# Nanobody variants against a Flavobacteriaceae lipocalin family protein

Target, a lipocalin family protein from Flavobacteriaceae: MRKTFTYFFALFFLFISCSTDSETPEENPEDTVSLIGTWYFILYLDDEGEEPATECDGKDYLTFKEDGSFDYGYHYIVGQECENTGGNQTGAWSYITDKVIELDYGNNDTYEVPFSIEDNVLTLTLDEGEGEYQEKYEKEE

Starting nanobody, numbered sequentially along its chain: QVQLVESGGGLVQAGGSLRLSCAASGFIPGVRLMAWYRQAPGKEREWVAAIVVSSGRTKYADSVKGRFTISRDNAKNTVYLQMNSLKPEDTAVYYCYVSNLLRYWGQGTQVTVSA

This is the structural model for those sequences.
Amino acid sequence: MRKTFTYFFALFFLFISCSTDSETPEENPEDTVSLIGTWYFILYLDDEGEEPATECDGKDYLTFKEDGSFDYGYHYIVGQECENTGGNQTGAWSYITDKVIELDYGNNDTYEVPFSIEDNVLTLTLDEGEGEYQEKYEKEE
Amino acid sequence: QVQLVESGGGLVQAGGSLRLSCAASGFIPGVRLMAWYRQAPGKEREWVAAIVVSSGRTKYADSVKGRFTISRDNAKNTVYLQMNSLKPEDTAVYYCYVSNLLRYWGQGTQVTVSA
Repeated sequence: MRKTFTYFFALFFLFISCSTDSETPEENPEDTVSLIGTWYFILYLDDEGEEPATECDGKDYLTFKEDGSFDYGYHYIVGQECENTGGNQTGAWSYITDKVIELDYGNNDTYEVPFSIEDNVLTLTLDEGEGEYQEKYEKEE
Repeated sequence: QVQLVESGGGLVQAGGSLRLSCAASGFIPGVRLMAWYRQAPGKEREWVAAIVVSSGRTKYADSVKGRFTISRDNAKNTVYLQMNSLKPEDTAVYYCYVSNLLRYWGQGTQVTVSA
């Protein structure tokens, strides 16, 4: 018997056992709702309680675009009418982390905003020094 | 573009009163929160008072609670800060702030309280 057959057989076993020990990658939970799209205001929340959107401010929207821009549309009462004829806000957005976005309004005006998404509800945590409060938005469609 | 215009600042003796106004020019934002901030010389800007627009609920920093009153007039898109029992420590530039994601700041109005 030639020693060469024994060595080739051992190498095959080593290759097979090395190549098959991979842990399955974690299942990627691809059911996560994307931030990209349009979101409508539904709720204000602070340490003293909740304020549901009114009929008028429930039309307020926040749109995140793949090109890194965002739009914020707002509505207001004039007399008894709900209008959107005021200036809308626009700017740029980016991820700081998977839990924090940056909104950039230009002129060194940036705002770091913790966020989460659950069941088509976007939660933004806001604080300019008055203490934390939250706004919740529901995704269109 | 929305502009915020503060008015009513000035010089007053300790124990006196002032009423600040903040009017939004040309537009009534669909805001959830309107607030007053102040900045004293050499200090960081600090929150003073806020009003939740939908409910009219008010909030105050501890340093002004019981002395200051925030209110609003929806018909005029105006927020007021009534400041009573003023102290030299209240000396600052007072800024109006409107909206969470709109992030509009006024240019400020000077309040000076002499001893």

All structures and binding outcomes here are computed, not measured.

## 1. Ile28→Asn, Gly30→Ser, Arg103→Asn

Entry for Ile28→Asn, Gly30→Ser and Arg103→Asn: a large predicted regression from the starting design, which remains the working design. Beforehand, CDR1's Ile28 has no stable contact and Gly30 hydrogen-bonds to target His75, backbone to backbone. CDR3's Arg103 lies against target Tyr105 and Tyr111 and forms salt bridges with Asp109 and Glu128. The variant cannot be placed reliably on the target. Losing arginine's charge is a plausible cause, but no change is isolated.

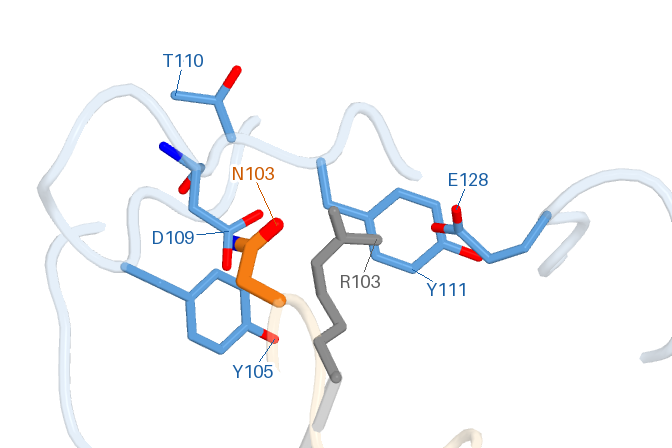
Arg103→Asn laid onto the earlier pose, with the old side chain gray, the new one orange, and target Tyr105, Asp109, Tyr111 and Glu128 blue. In every panel, a dashed line is a polar contact in that particular model; the description keeps to bonds found in a majority of the models.

## 2. Asn100→His

For Asn100→His, the model expects binding to fall. In CDR3, Asn100 only grazes target Leu126, Tyr133 and Glu135. Histidine hydrogen-bonds to target Glu135 and rests on Tyr74, while binder Leu102 loses its contact with that tyrosine. Competition for the ring may outweigh the gains.

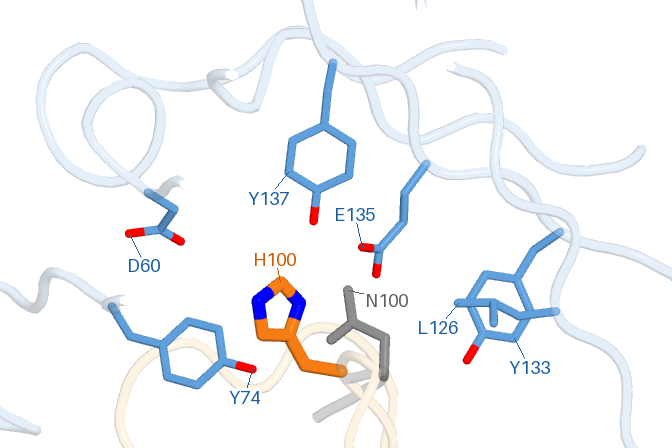
Asn100→His beside target Tyr74, Leu126, Tyr133 and Glu135.

## 3. Pro29→Ile

The Pro29→Ile variant is one to drop, predicted to bind worse. CDR1's Pro29 sits against target Tyr74, whereas isoleucine merely brushes Tyr76. Proline's rigid ring may help shape the loop, and gains elsewhere, including binder Leu33 meeting target Tyr44, do not compensate.

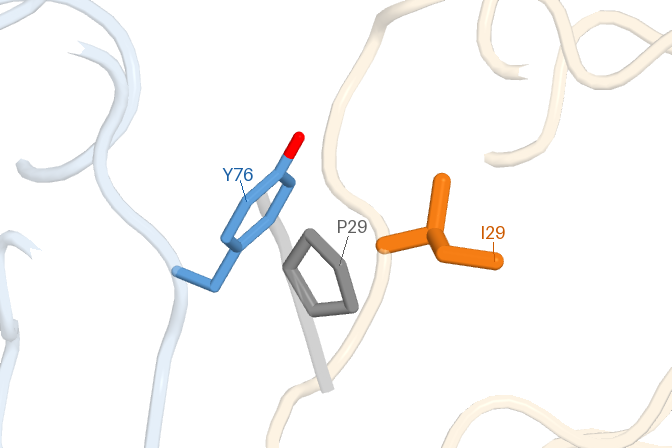
Pro29→Ile near target Tyr76, with the old binder laid onto the new pose.

## 4. Leu102→Arg

For the Leu102→Arg variant, predicted affinity improves. CDR3's Leu102 contacts target Tyr72 and Tyr74, with a backbone hydrogen bond to Gln89. Arginine instead lies along target Tyr105 and Tyr111 and takes over the Asp109 salt bridge from binder Arg103, whose backbone now bonds to target Tyr111. A long, positive side chain appears to suit this patch of aromatic rings beside an acid. Arg102 joins the working design.

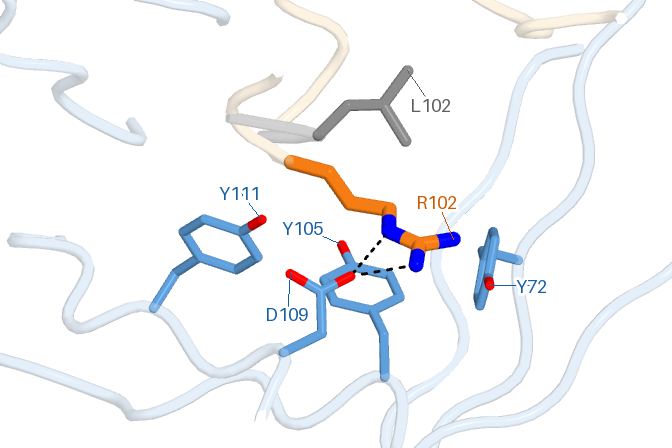
Leu102→Arg among target Tyr72, Tyr105, Asp109 and Tyr111, with the old binder laid onto the new pose.

## 5. Asn100→His alongside Arg102

With Asn100→His in place on the new working design, predicted binding falls sharply. Histidine keeps asparagine's backbone hydrogen bond to target Tyr74 and adds side-chain bonding and packing there. In CDR2, however, Val52 loses target Glu51, and binder Lys59 no longer rests against target Asp46 and Glu48. Accommodating the ring may shift the binder at CDR2's expense.

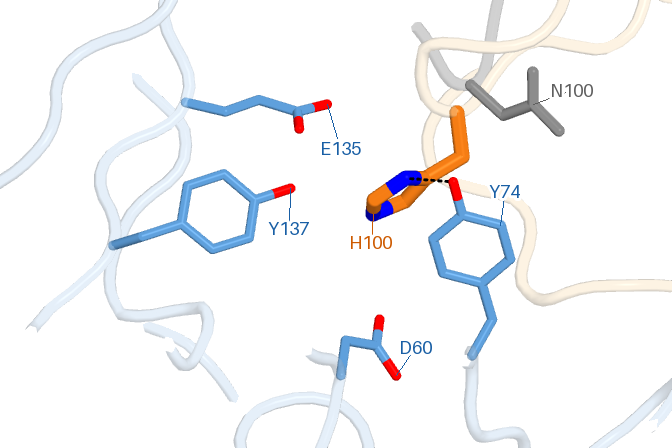
Asn100→His beside target Asp60, Tyr74, Glu135 and Tyr137.

## 6. Gly30→Met

Annotation for the binder: Gly30→Met is predicted to make it bind much worse. In the working design, CDR1's Gly30 makes a backbone hydrogen bond to target Tyr76, while methionine finds no lasting partner. Glycine's small size and flexibility probably let this backbone approach the target.

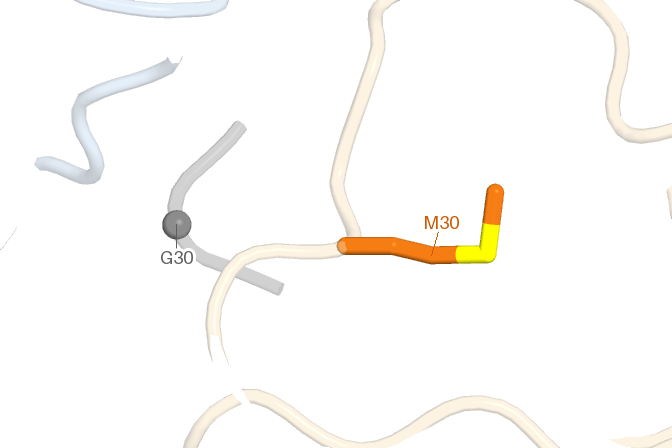
Gly30→Met, with the old binder laid onto the new pose and no target residue close enough to draw.

## 7. Leu101→Ala

Entry for Leu101→Ala: a large computed regression from the working design. CDR3's Leu101 nestles among target Leu62, Leu124 and Leu126. Alanine only skims target Tyr105, Tyr111 and Leu126, and its methyl group likely leaves this hydrophobic pocket underfilled.

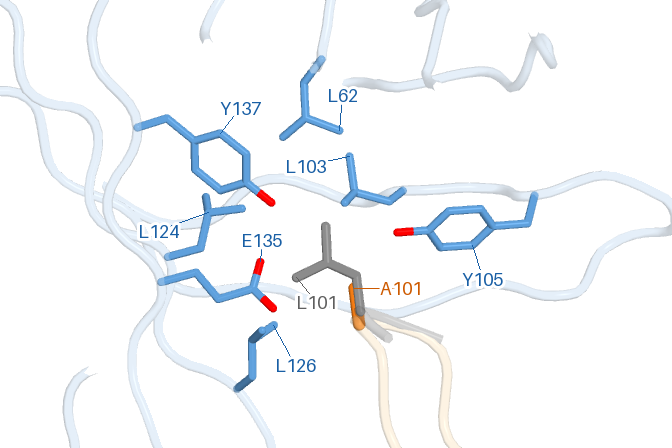
Leu101→Ala among target Leu62, Leu103, Tyr105, Leu124 and Leu126.

## 8. Leu33→Arg, Val52→Arg, Asn100→His

For Leu33→Arg, Val52→Arg and Asn100→His together, the model expects binding to rise. CDR1 position 33 trades contact with target Tyr133 for salt bridges to Glu128 and Glu130. CDR2 position 52 stays against target Tyr44 and turns its Glu51 contact into a salt bridge. Binder His100 replaces a backbone bond to target Tyr74 with packing against Tyr72 and Tyr74 and hydrogen bonds to Tyr74 and Glu135.

Histidine alone is unfavorable in variants 2 and 5, so the arginines may offset its cost or support a pose that suits it. All three changes carry forward, with credit undivided.

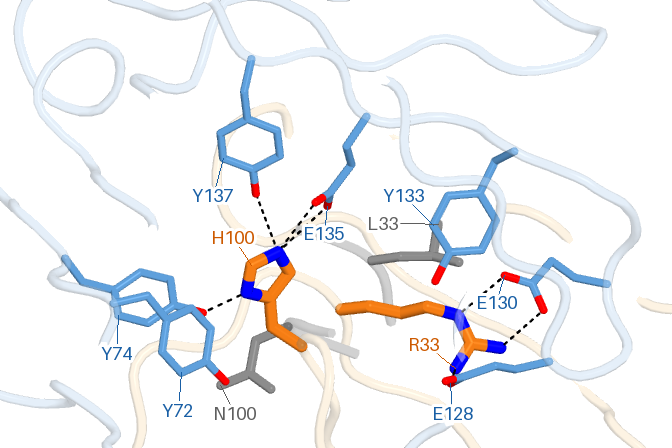
Asn100→His and Leu33→Arg with target Tyr72, Tyr74, Glu128, Glu130 and Glu135.

## 9. Arg33→Lys

The Arg33→Lys variant brings no clear predicted gain or loss. Lysine keeps the salt bridge to target Glu130 and loses that to Glu128, but hydrogen-bonds to Tyr44 and leans on Tyr133. Either positive residue seems adequate here, and the working design retains Arg33.

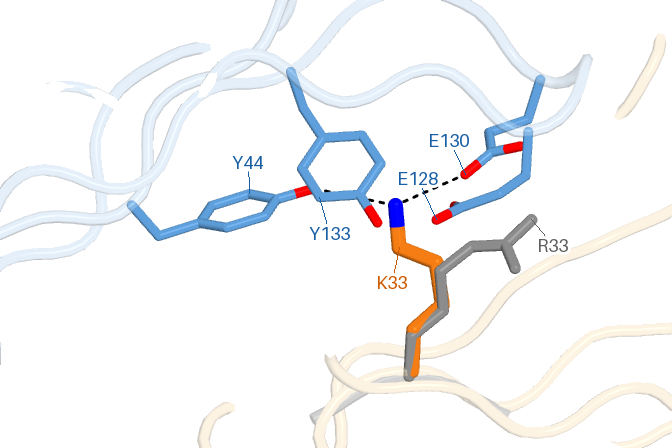
Arg33→Lys with target Tyr44, Glu128, Glu130 and Tyr133.

## 10. Arg52→Val, His100→Asn, Arg102→Leu

For the variant combining Arg52→Val, His100→Asn and Arg102→Leu, modelled affinity declines steeply. Valine still touches target Tyr44 and Glu51 but cannot pair charges. Asparagine gives up the hydrogen bonds to target Tyr74 and Glu135, and leucine leaves target Asp109 for Tyr72 and Tyr74. Binder Arg103 recovers the bridge to target Asp109, yet the combined polar losses apparently weigh more.

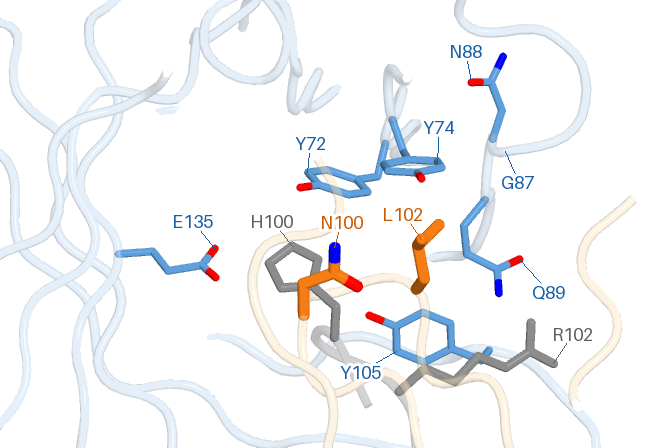
His100→Asn and Arg102→Leu with target Tyr72, Tyr74, Gln89, Tyr105 and Glu135.

## 11. Arg52→Ser

With Arg52→Ser in place, computed binding falls. Arginine covers target Tyr44 and pairs with Glu51, while short, neutral serine scarcely reaches the glutamate. Binder Arg33 also loses its bridge to target Glu128. This single change suggests that reach, charge or both matter at this CDR2 position.

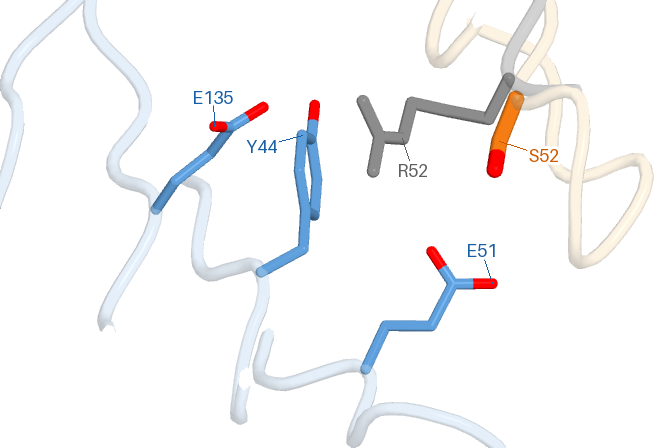
Arg52→Ser near target Tyr44, Glu51 and Glu135.

## 12. Ser99→Lys

Annotation for the binder: Ser99→Lys is expected to weaken binding greatly. CDR3's Ser99 hydrogen-bonds to target Glu128, whereas lysine presses against it without forming a salt bridge. Binder Phe27, Trp47 and Leu101 also lose contacts with target Gly87, Gly129 and Tyr105, respectively. The site may be too cramped for lysine despite the complementary charge.

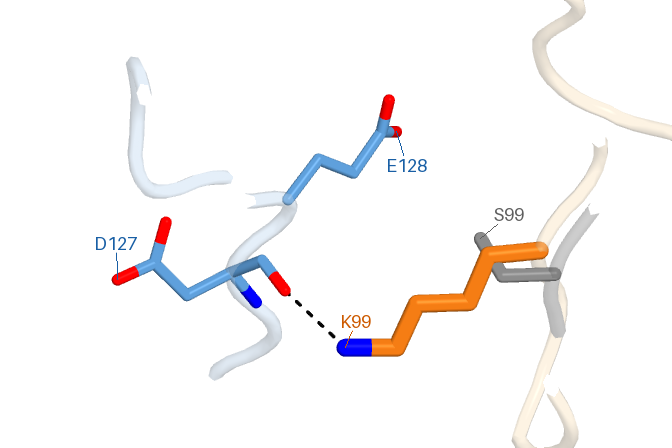
Ser99→Lys beside target Asp127 and Glu128.

## 13. Arg57→Glu, Tyr97→Phe, Leu101→Pro

Entry for Arg57→Glu, Tyr97→Phe and Leu101→Pro: a large predicted step back from the working design. CDR2's Arg57 bridges to target Asp46 and Glu51, while glutamate puts negative charge near those acids and Glu48. CDR3's Phe97 lacks the hydroxyl that bonds to target Glu128. Binder Pro101 touches target Tyr72, Tyr74 and Tyr105 but loses Leu103, Tyr111, Leu124 and the backbone bond to Tyr105. Each change could hurt, and their shares are unresolved.

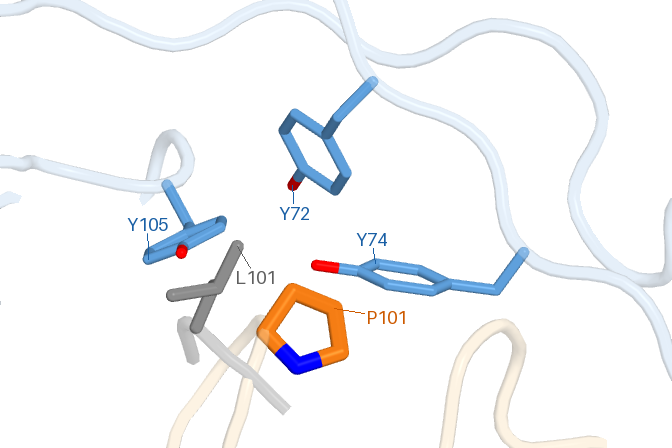
Leu101→Pro with target Tyr72, Tyr74 and Tyr105, the old binder laid onto the new pose.

## 14. Ser99→Gly

For Ser99→Gly, the model expects binding to rise. Glycine gives up the hydrogen bond to target Glu128 and has no persistent contact of its own. Binder Val31 gains a backbone bond to target Tyr76, binder His100 settles against target Glu135, and binder Arg33 exchanges its bridge to target Glu128 for packing. The local contacts do not explain the gain, though extra room or flexibility in CDR3 would fit both this and the lysine result. Gly99 is kept.

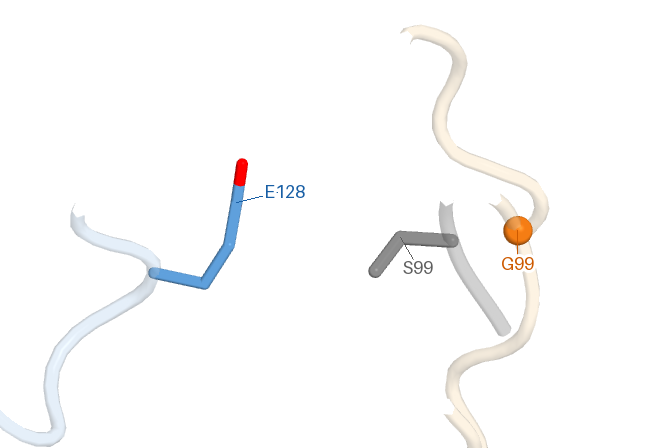
Ser99→Gly beside target Glu128.

## 15. Arg33→Leu, His100→Asn, Arg103→His

The variant with Arg33→Leu, His100→Asn and Arg103→His is dropped, predicted to bind far worse. Leucine loses the salt bridge to target Glu130. Asparagine stays against target Tyr74 without histidine's hydrogen bonds to Tyr74 and Glu135. Binder His103 still contacts target Tyr111 but offers Glu128 a hydrogen bond in place of a salt bridge. Reduced positive charge likely contributes, though no single change can be blamed.

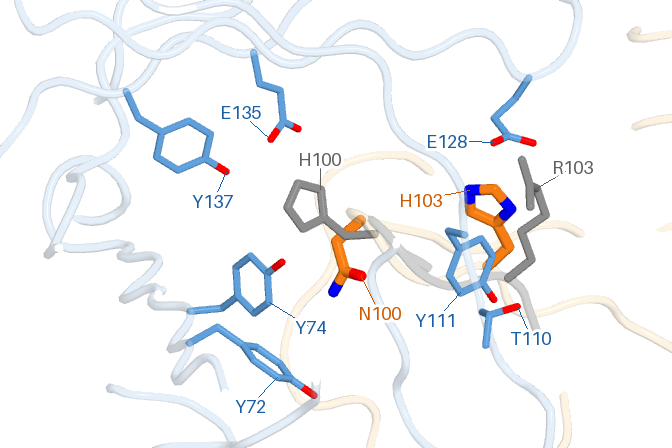
His100→Asn and Arg103→His with target Tyr74, Tyr111, Glu128 and Glu135.

## The resulting design

Variant 14 is the overall best, carrying Leu33→Arg, Val52→Arg, Ser99→Gly, Asn100→His and Leu102→Arg. It is predicted to bind far better than the start, with a confidently modelled interface.

Final sequence: QVQLVESGGGLVQAGGSLRLSCAASGFIPGVRRMAWYRQAPGKEREWVAAIRVSSGRTKYADSVKGRFTISRDNAKNTVYLQMNSLKPEDTAVYYCYVGHLRRYWGQGTQVTVSA

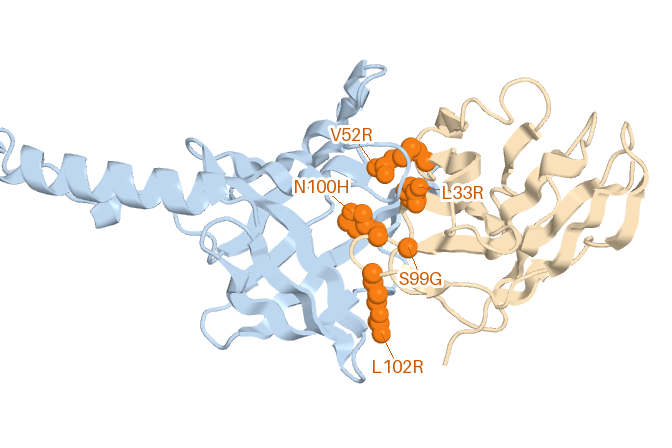
The whole final complex, target pale blue and binder pale orange, with side chains that differ from the start as orange spheres.

## What this target wants

The predictions favor long, positive side chains facing the target's acids. Single changes support binder Arg102, by target Asp109 and Tyr105, and binder Arg52, on target Tyr44, although its Glu51 bridge is absent from the final model. Binder position 33 accepts arginine or lysine opposite target Glu130. Binder Arg32, Arg57, Lys59 and Arg103 also form salt bridges, but none is tested alone.

Among the target's leucines and tyrosines, the predictions favor a substantial hydrophobic side chain, leucine, at binder position 101. Binder His100 engages target Tyr74 and Glu135, but its introduction accompanies a gain only alongside binder Arg33 and Arg52. Of the residues tried in the binder's loops, proline fares best at 29 and glycine at 30 and 99.

The predictions argue against bulk at binder positions 30 and 99 and against shortening 52 or 101. Combined changes suggest, less certainly, avoiding an acid at 57 or the loss of positive charge at 103.